Designing a minibinder against the ascorbate-specific PTS system EIIA component

A loop histidine, bordered by methionine and isoleucine side chains, was the landmark of this site on the ascorbate-specific PTS system EIIA component. None of these binders was made or tested, so all structures and binding effects are predictions.

Target sequence: MLSTYLENTIQLKETVSNWEESIRIAAKPLLNHGNINESYIQDMIGNVHEFGSYIVIIPGVAMPHAQNKGGVNANGVSLLKLEEPVVYPEEKAVTVIIVLAATDSDGHLDLIADLSSVLGDEEIKNSLEQATSKDDILSLIRRAE

Starting binder, with 63 residues in three helices: MTEEEEKRQKRIIKIIARILAVIFDFPEAYEALRKLGKKFGLDEEEIKEELEKVRELFKEKRR

Predicted starting complex, target first:
Amino acid sequence: MLSTYLENTIQLKETVSNWEESIRIAAKPLLNHGNINESYIQDMIGNVHEFGSYIVIIPGVAMPHAQNKGGVNANGVSLLKLEEPVVYPEEKAVTVIIVLAATDSDGHLDLIADLSSVLGDEEIKNSLEQATSKDDILSLIRRAE
Amino acid sequence: MTEEEEKRQKRIIKIIARILAVIFDFPEAYEALRKLGKKFGLDEEEIKEELEKVRELFKEKRR
């Protein structure tokens, strides 16, 4: 379940320096826990350079992810919520950064589906953009499960 | 299906297509999207149309 992946990987911050740093900060819980290594973070940053603002999957929300080239050890999801937007390429303002790390396990397509269902729900998306605590965010995610 | 549920499903498939297009090459993205479309009861032609839009967006972004 998506909420289980997020229980200990939600961060709230006022600002970050730039979009590259937003990805590094958002990914840090997954790095520290061993879900990913540094090469996966580099791959996600590289995808922003290659694909630009496409990683901003809906207004206000970026979802960094990449192919698992050996840098993902276990499925993981993290969420960084910002008070002040950070600007992604093509002048896209982002306040929510959700890092997705998926192995070759059967569950990776389910994670993609769960995230898409949450972000496809307009009420939940708008509430997520307004959230000010970890408990608020977890409650919104559990409602979409 | 209601008009509201149809709109929601179209938003979901657009999001899925964007995620898959980054992590797969396009033959694999089509297969993954089709598997996920079956989970949500989505039309395969609609899935294909969305991936073609993503392919065109990627051509504009690759520099």

The binder's first helix set V22 and I23 against that histidine, target H65, and I19 against target M63 and I112. Its second helix met target L109, D110 and A113, while its third covered target F51 and Y54. All replacements below were in the binder, and each step began from the best design so far.

Step 1. What I15T, R18L and F58Y did to predicted binding, relative to the start, was essentially nothing, and they were dropped. Binder L18 lacked arginine's hydrogen bonds to the target backbone, T15 lost target I58, and Y58 lost target F51. New contacts, including a salt bridge from binder R8 to target D121, may have compensated.

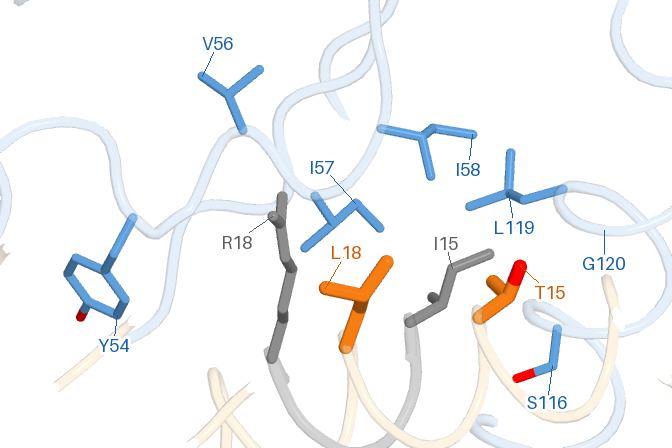
I15T and R18L near target I57, I58 and S116, with old side chains gray, new ones orange and target residues blue. Here and below, any dashes link polar atoms that lie close in one sampled model; the discussion ignores those that don't recur across predictions.

Step 2. Next came R18F, I23R and A32I, giving a binder predicted to be looser than the start. Binder R23 traded target H65 for a salt bridge to target D104 and nearby hydrogen bonds, I32 rested on target L109, and F18 exchanged backbone hydrogen bonds for wider packing. These mixed changes did not clearly explain the decline.

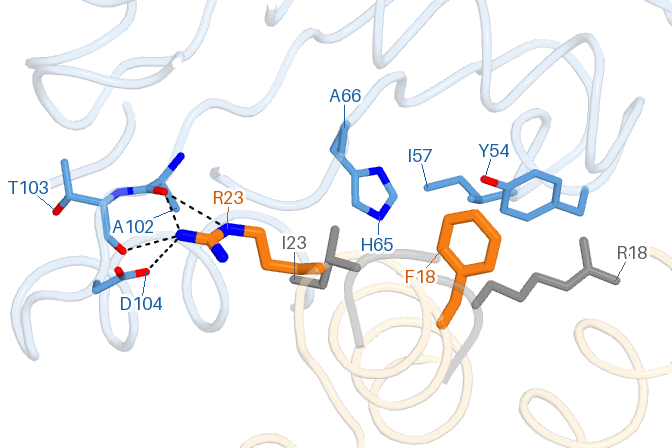
R18F and I23R near target Y54, I57, H65 and D104.

Step 3. R11L, I16K, A17D and I23L left the modelled hold far looser than at the start. The binder could not be placed reliably, so its new contacts were unknown. Possibly lysine was costly where binder I16 had lain against target S116, and leucine could not reproduce the hydrogen bond from binder R11 to target G120.

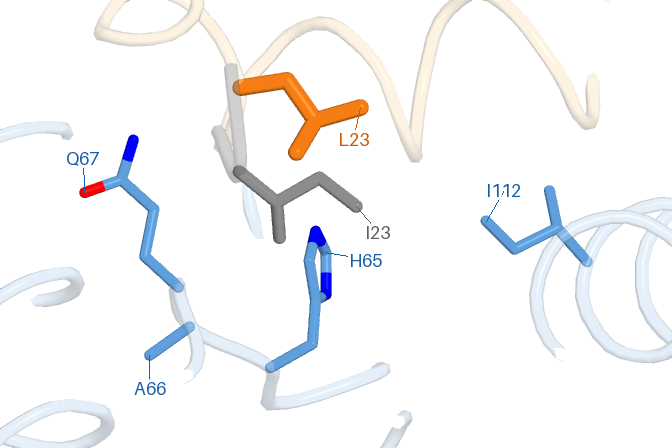
I23L, laid onto the earlier design's pose, near target H65 and I112.

Step 4. Versus the start, L20K was predicted to bind far worse, with no dependable bound arrangement. Binder L20 had made no consistent target contact, so lost contacts could not explain this. The leucine may have supported the binder's own core, where a charge would be poorly tolerated.

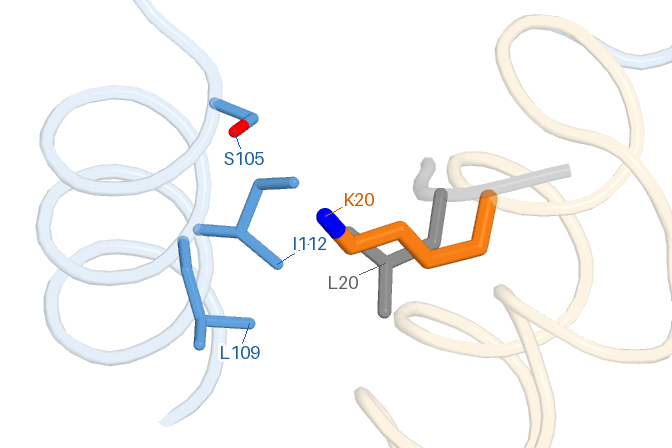
L20K with target S105, L109 and I112.

Step 5. What I19E, F58M and R62Y did to predicted binding was reduce it sharply from the start, leaving the binder's position uncertain. Binder I19 had nestled against target M63 and I112. Burying a carboxylate beside those nonpolar side chains was a likely cause, though it was never tried alone.

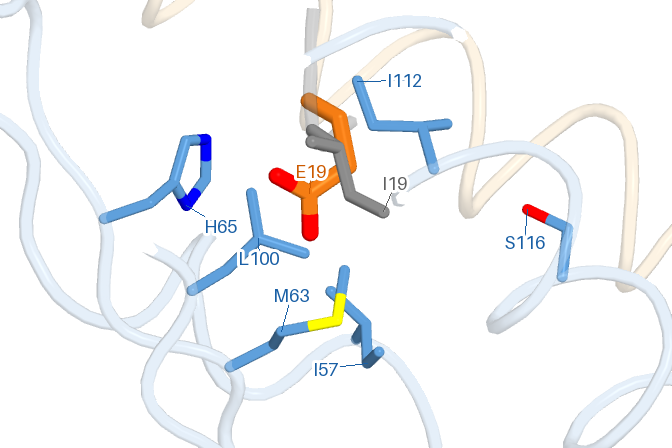
I19E among target I57, M63 and I112.

Step 6. With R11F, A17Y, I23R and K61R, the resulting binder was computed to be much looser than the start, and no trustworthy complex emerged. Phenylalanine could not supply binder R11's hydrogen bond, and R23 again brought charge near target H65. I23R had still allowed a defined complex in step 2, suggesting that its companions contributed.

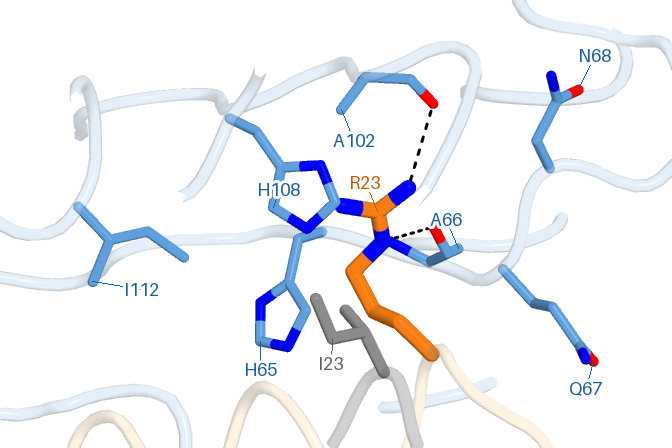
I23R near target H65, A102 and H108.

Step 7. K61I left the predicted hold tighter than at the start, and this became the best design so far. Binder I61 kept contact with target F51 but gave up lysine's salt bridge to target E90. A nonpolar neighbor apparently suited that ring better. Shifts elsewhere may also have helped, as binder I23 reached target M63 and I112, and binder R8 paired with target D121.

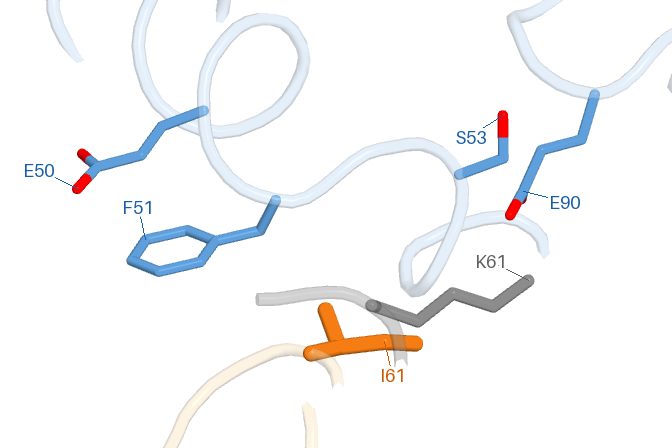
K61I beside target F51 and E90.

Step 8. Versus the best design so far, R11H, K35M and K39H were predicted to bind worse. The original side chains had formed salt bridges with target E122, D106 and D110, respectively. Their largely neutral successors still touched the target but lost those pairings, suggesting that this acidic rim favored positive charge.

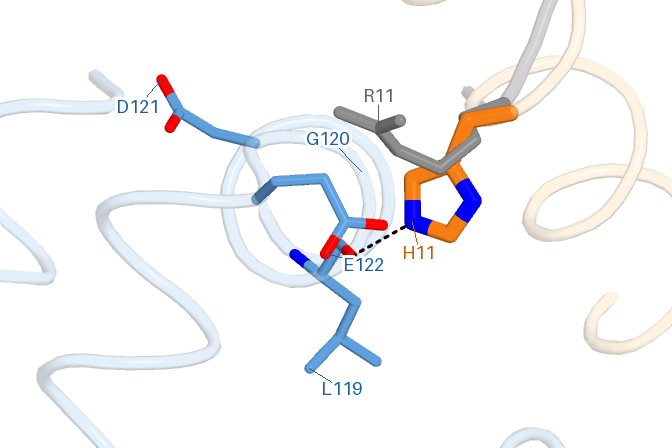
R11H near target G120, D121 and E122.

Step 9. The effect of R8Y, I19L and L20Y on computed binding was a steep fall from the best design so far, with no credible placement. Tyrosine could not preserve binder R8's salt bridge to target D121. At binder position 20, where leucine only grazed target I112, a bulky ring may have disturbed the fold.

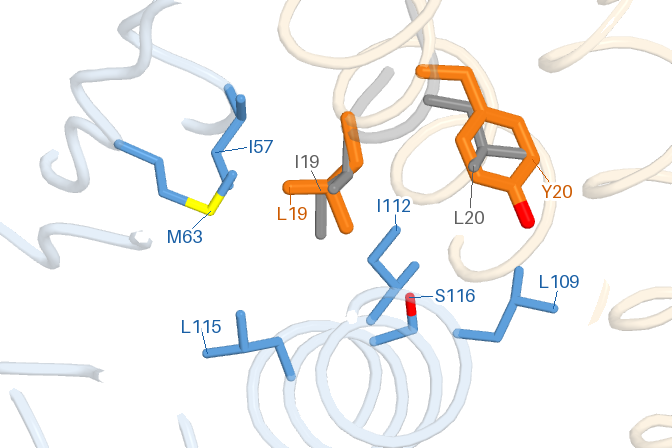
I19L and L20Y near target M63, L109 and I112.

Step 10. Under evaluation were R8N, F24L and L36E, and the predicted result was a far looser binder than the best design so far. Its bound geometry was unresolved. Plausibly, glutamate was unwelcome where binder L36 had covered target L109, near acidic target D110, while N8 removed a charge partner for target D121.

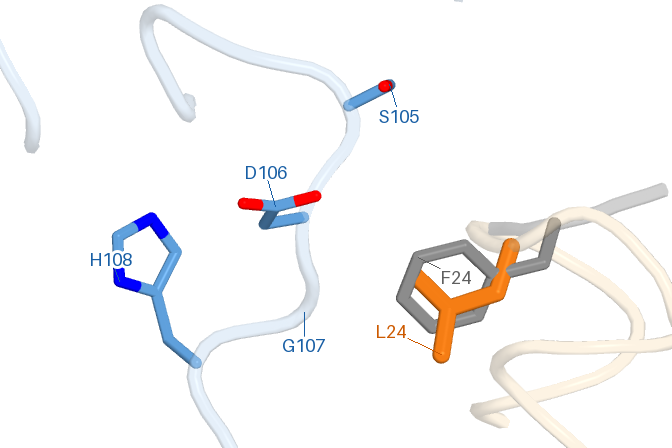
F24L near target S105 and H108.

Step 11. R8K, I16M and V22I left the modelled hold tighter than in the best design so far, and all were carried forward. Binder K8 kept the salt bridge to target D121 and also leaned against it, M16 added target A113, and I22 added target M63. Fuller packing with unchanged charge probably helped, though no single replacement could be credited.

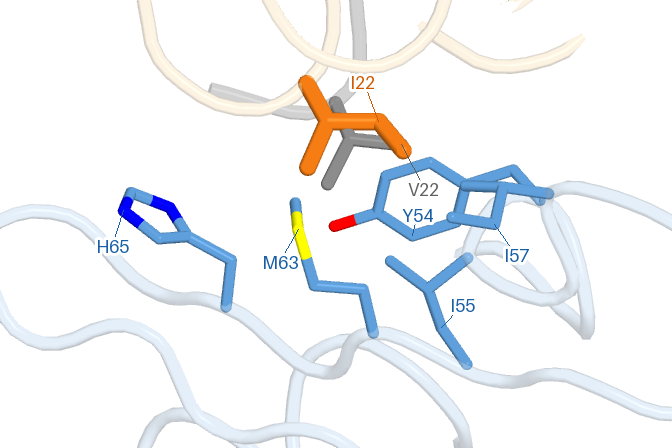
V22I among target Y54, I55, M63 and H65.

Step 12. Versus the best design so far, I15R, R18A, I22V and K39L were expected to bind far worse, and no convincing complex formed. Arginine introduced charge where binder I15 had met target I58 and L119. The other replacements removed a hydrogen bond donor, some nonpolar bulk and the partner of target D110, so several losses may have combined.

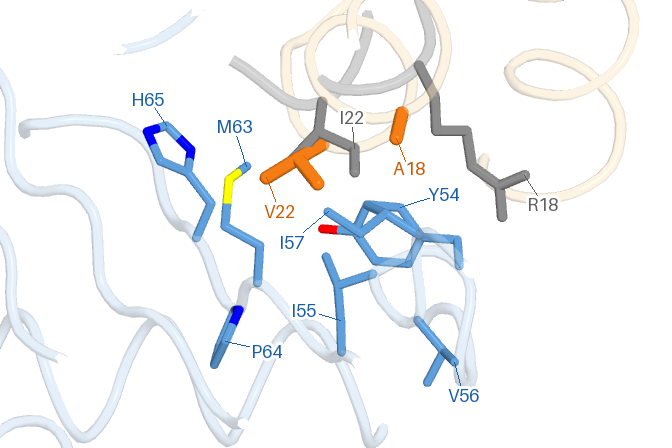
I22V and R18A, laid onto the earlier design's pose, near target Y54, I57 and M63.

Step 13. What I23M, E28Q, A32Y and R62F did to predicted binding was improve it over the best design so far, and they were kept. Flexible binder M23 extended to target L100, Y32 covered target L109 and hydrogen-bonded to target D106, and F62 joined target F51 and Y54. Binder Q28 stayed clear of the interface. Better coverage of nonpolar surface was a reasonable explanation for the joint gain.

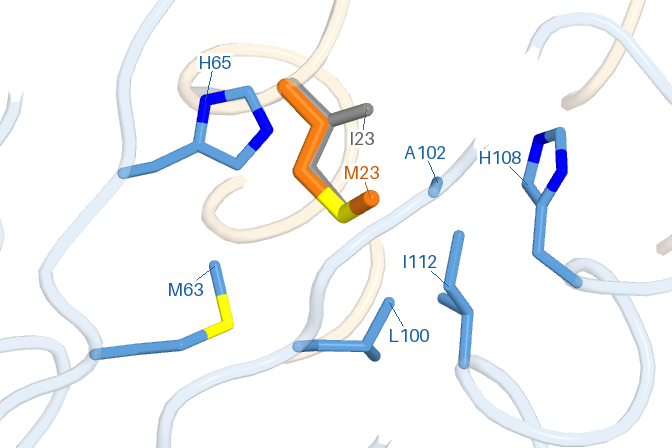
I23M among target M63, H65, L100 and I112.

Step 14. Next were F24Y, E31K and F40Y, whose binder was predicted to be tighter than the best design so far and took its place. Binder Y24 exchanged packing for a hydrogen bond to target H108, and Y40 gained one to target D110 while still touching target A113. The hydroxyls seemed to suit this polar edge. Binder K31 made no lasting contact but may have complemented the target's acidic rim.

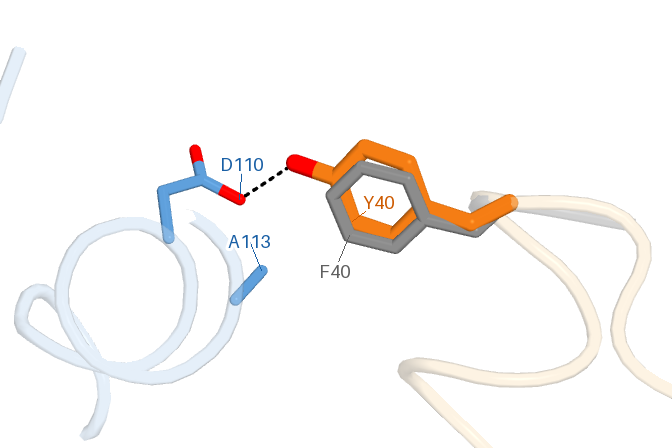
F40Y beside target D110 and A113.

Step 15. R11Q, I19L, Y32M and F62Y left the computed hold looser than in the best design so far. Binder Q11 lost the salt bridge to target E122 and the hydrogen bond to target G120, M32 lost target D106, and Y62 lost target Y54. Binder L19 kept isoleucine's partners, so the contacts pointed toward the other replacements.

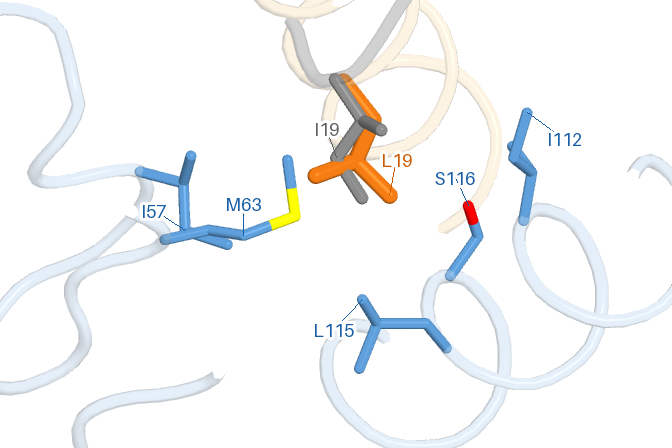
I19L among target I57, M63, I112 and L115.

Step 16. Versus the best design so far, R18K, F58M and K59R were predicted to bind worse. Binder R18 had hydrogen-bonded to the backbone of target Y54 and V56, whereas K18 bonded to that of target I57. Arginine's broad tip may have spanned this loop better. Binder M58 still met target Y54, though without a ring, and R59 had no regular partner.

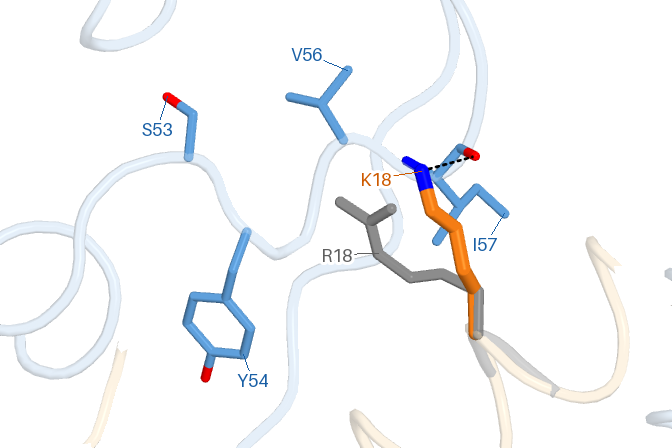
R18K beside target Y54, V56 and I57.

Step 17. What K8L, R18K, Y24F and K53I did to predicted binding, relative to the best design so far, was reduce it. Binder L8 lost the salt bridge to target D121, F24 lost the hydrogen bond to target H108, and K18 shifted as before. Binder Y40 also disengaged, while I53 stayed off the target. Weakened polar anchoring was the likely cost.

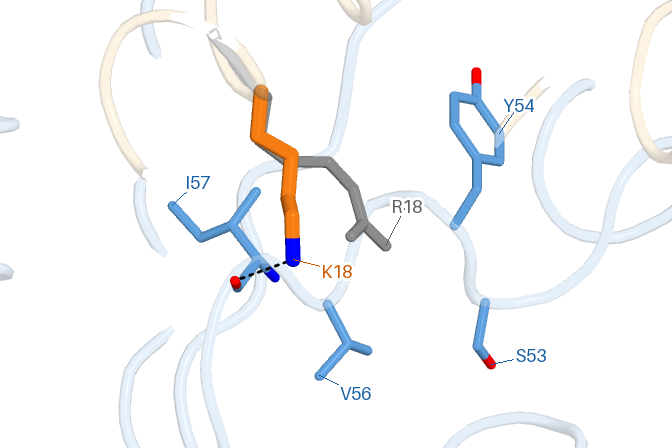
R18K with target S53, Y54, V56 and I57.

The overall best design came from step 14 and was predicted to bind far better than the start. It carried R8K, I16M, V22I, I23M, F24Y, E28Q, E31K, A32Y, F40Y, K61I and R62F.

Final sequence: MTEEEEKKQKRIIKIMARILAIMYDFPQAYKYLRKLGKKYGLDEEEIKEELEKVRELFKEIFR

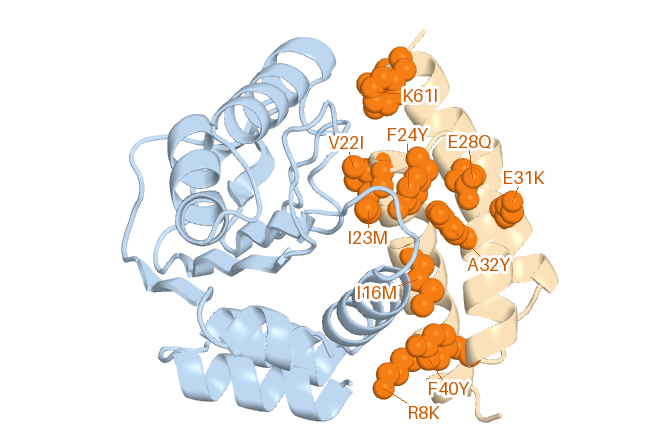
The final complex, with the target pale blue, the binder pale orange and side chains that differ from the start as orange spheres.

The predictions favored a nonpolar center on the binder's first helix: I15 and M16 along target S116, and I19, I22 and M23 around target M63, with the last two touching target H65. They also favored nonpolar or aromatic binder residues at 58, 61 and 62 over target F51 and Y54, and leucine at 36 against target L109.

At the rim, they favored positive binder residues at 8, 11, 35 and 39, facing target D121, E122, D106 and D110, and tyrosines at 24, 32 and 40. Arginine appeared preferable to lysine at binder position 18, although leucine was tolerated in one combination.

Most replacements came in groups, so these preferences remained inferences. The clearest thing to avoid was lysine at binder position 20. More tentatively, the predictions disfavored charge at binder positions 15, 16, 19, 23 and 36, and the loss of salt bridges along the target's acidic rim.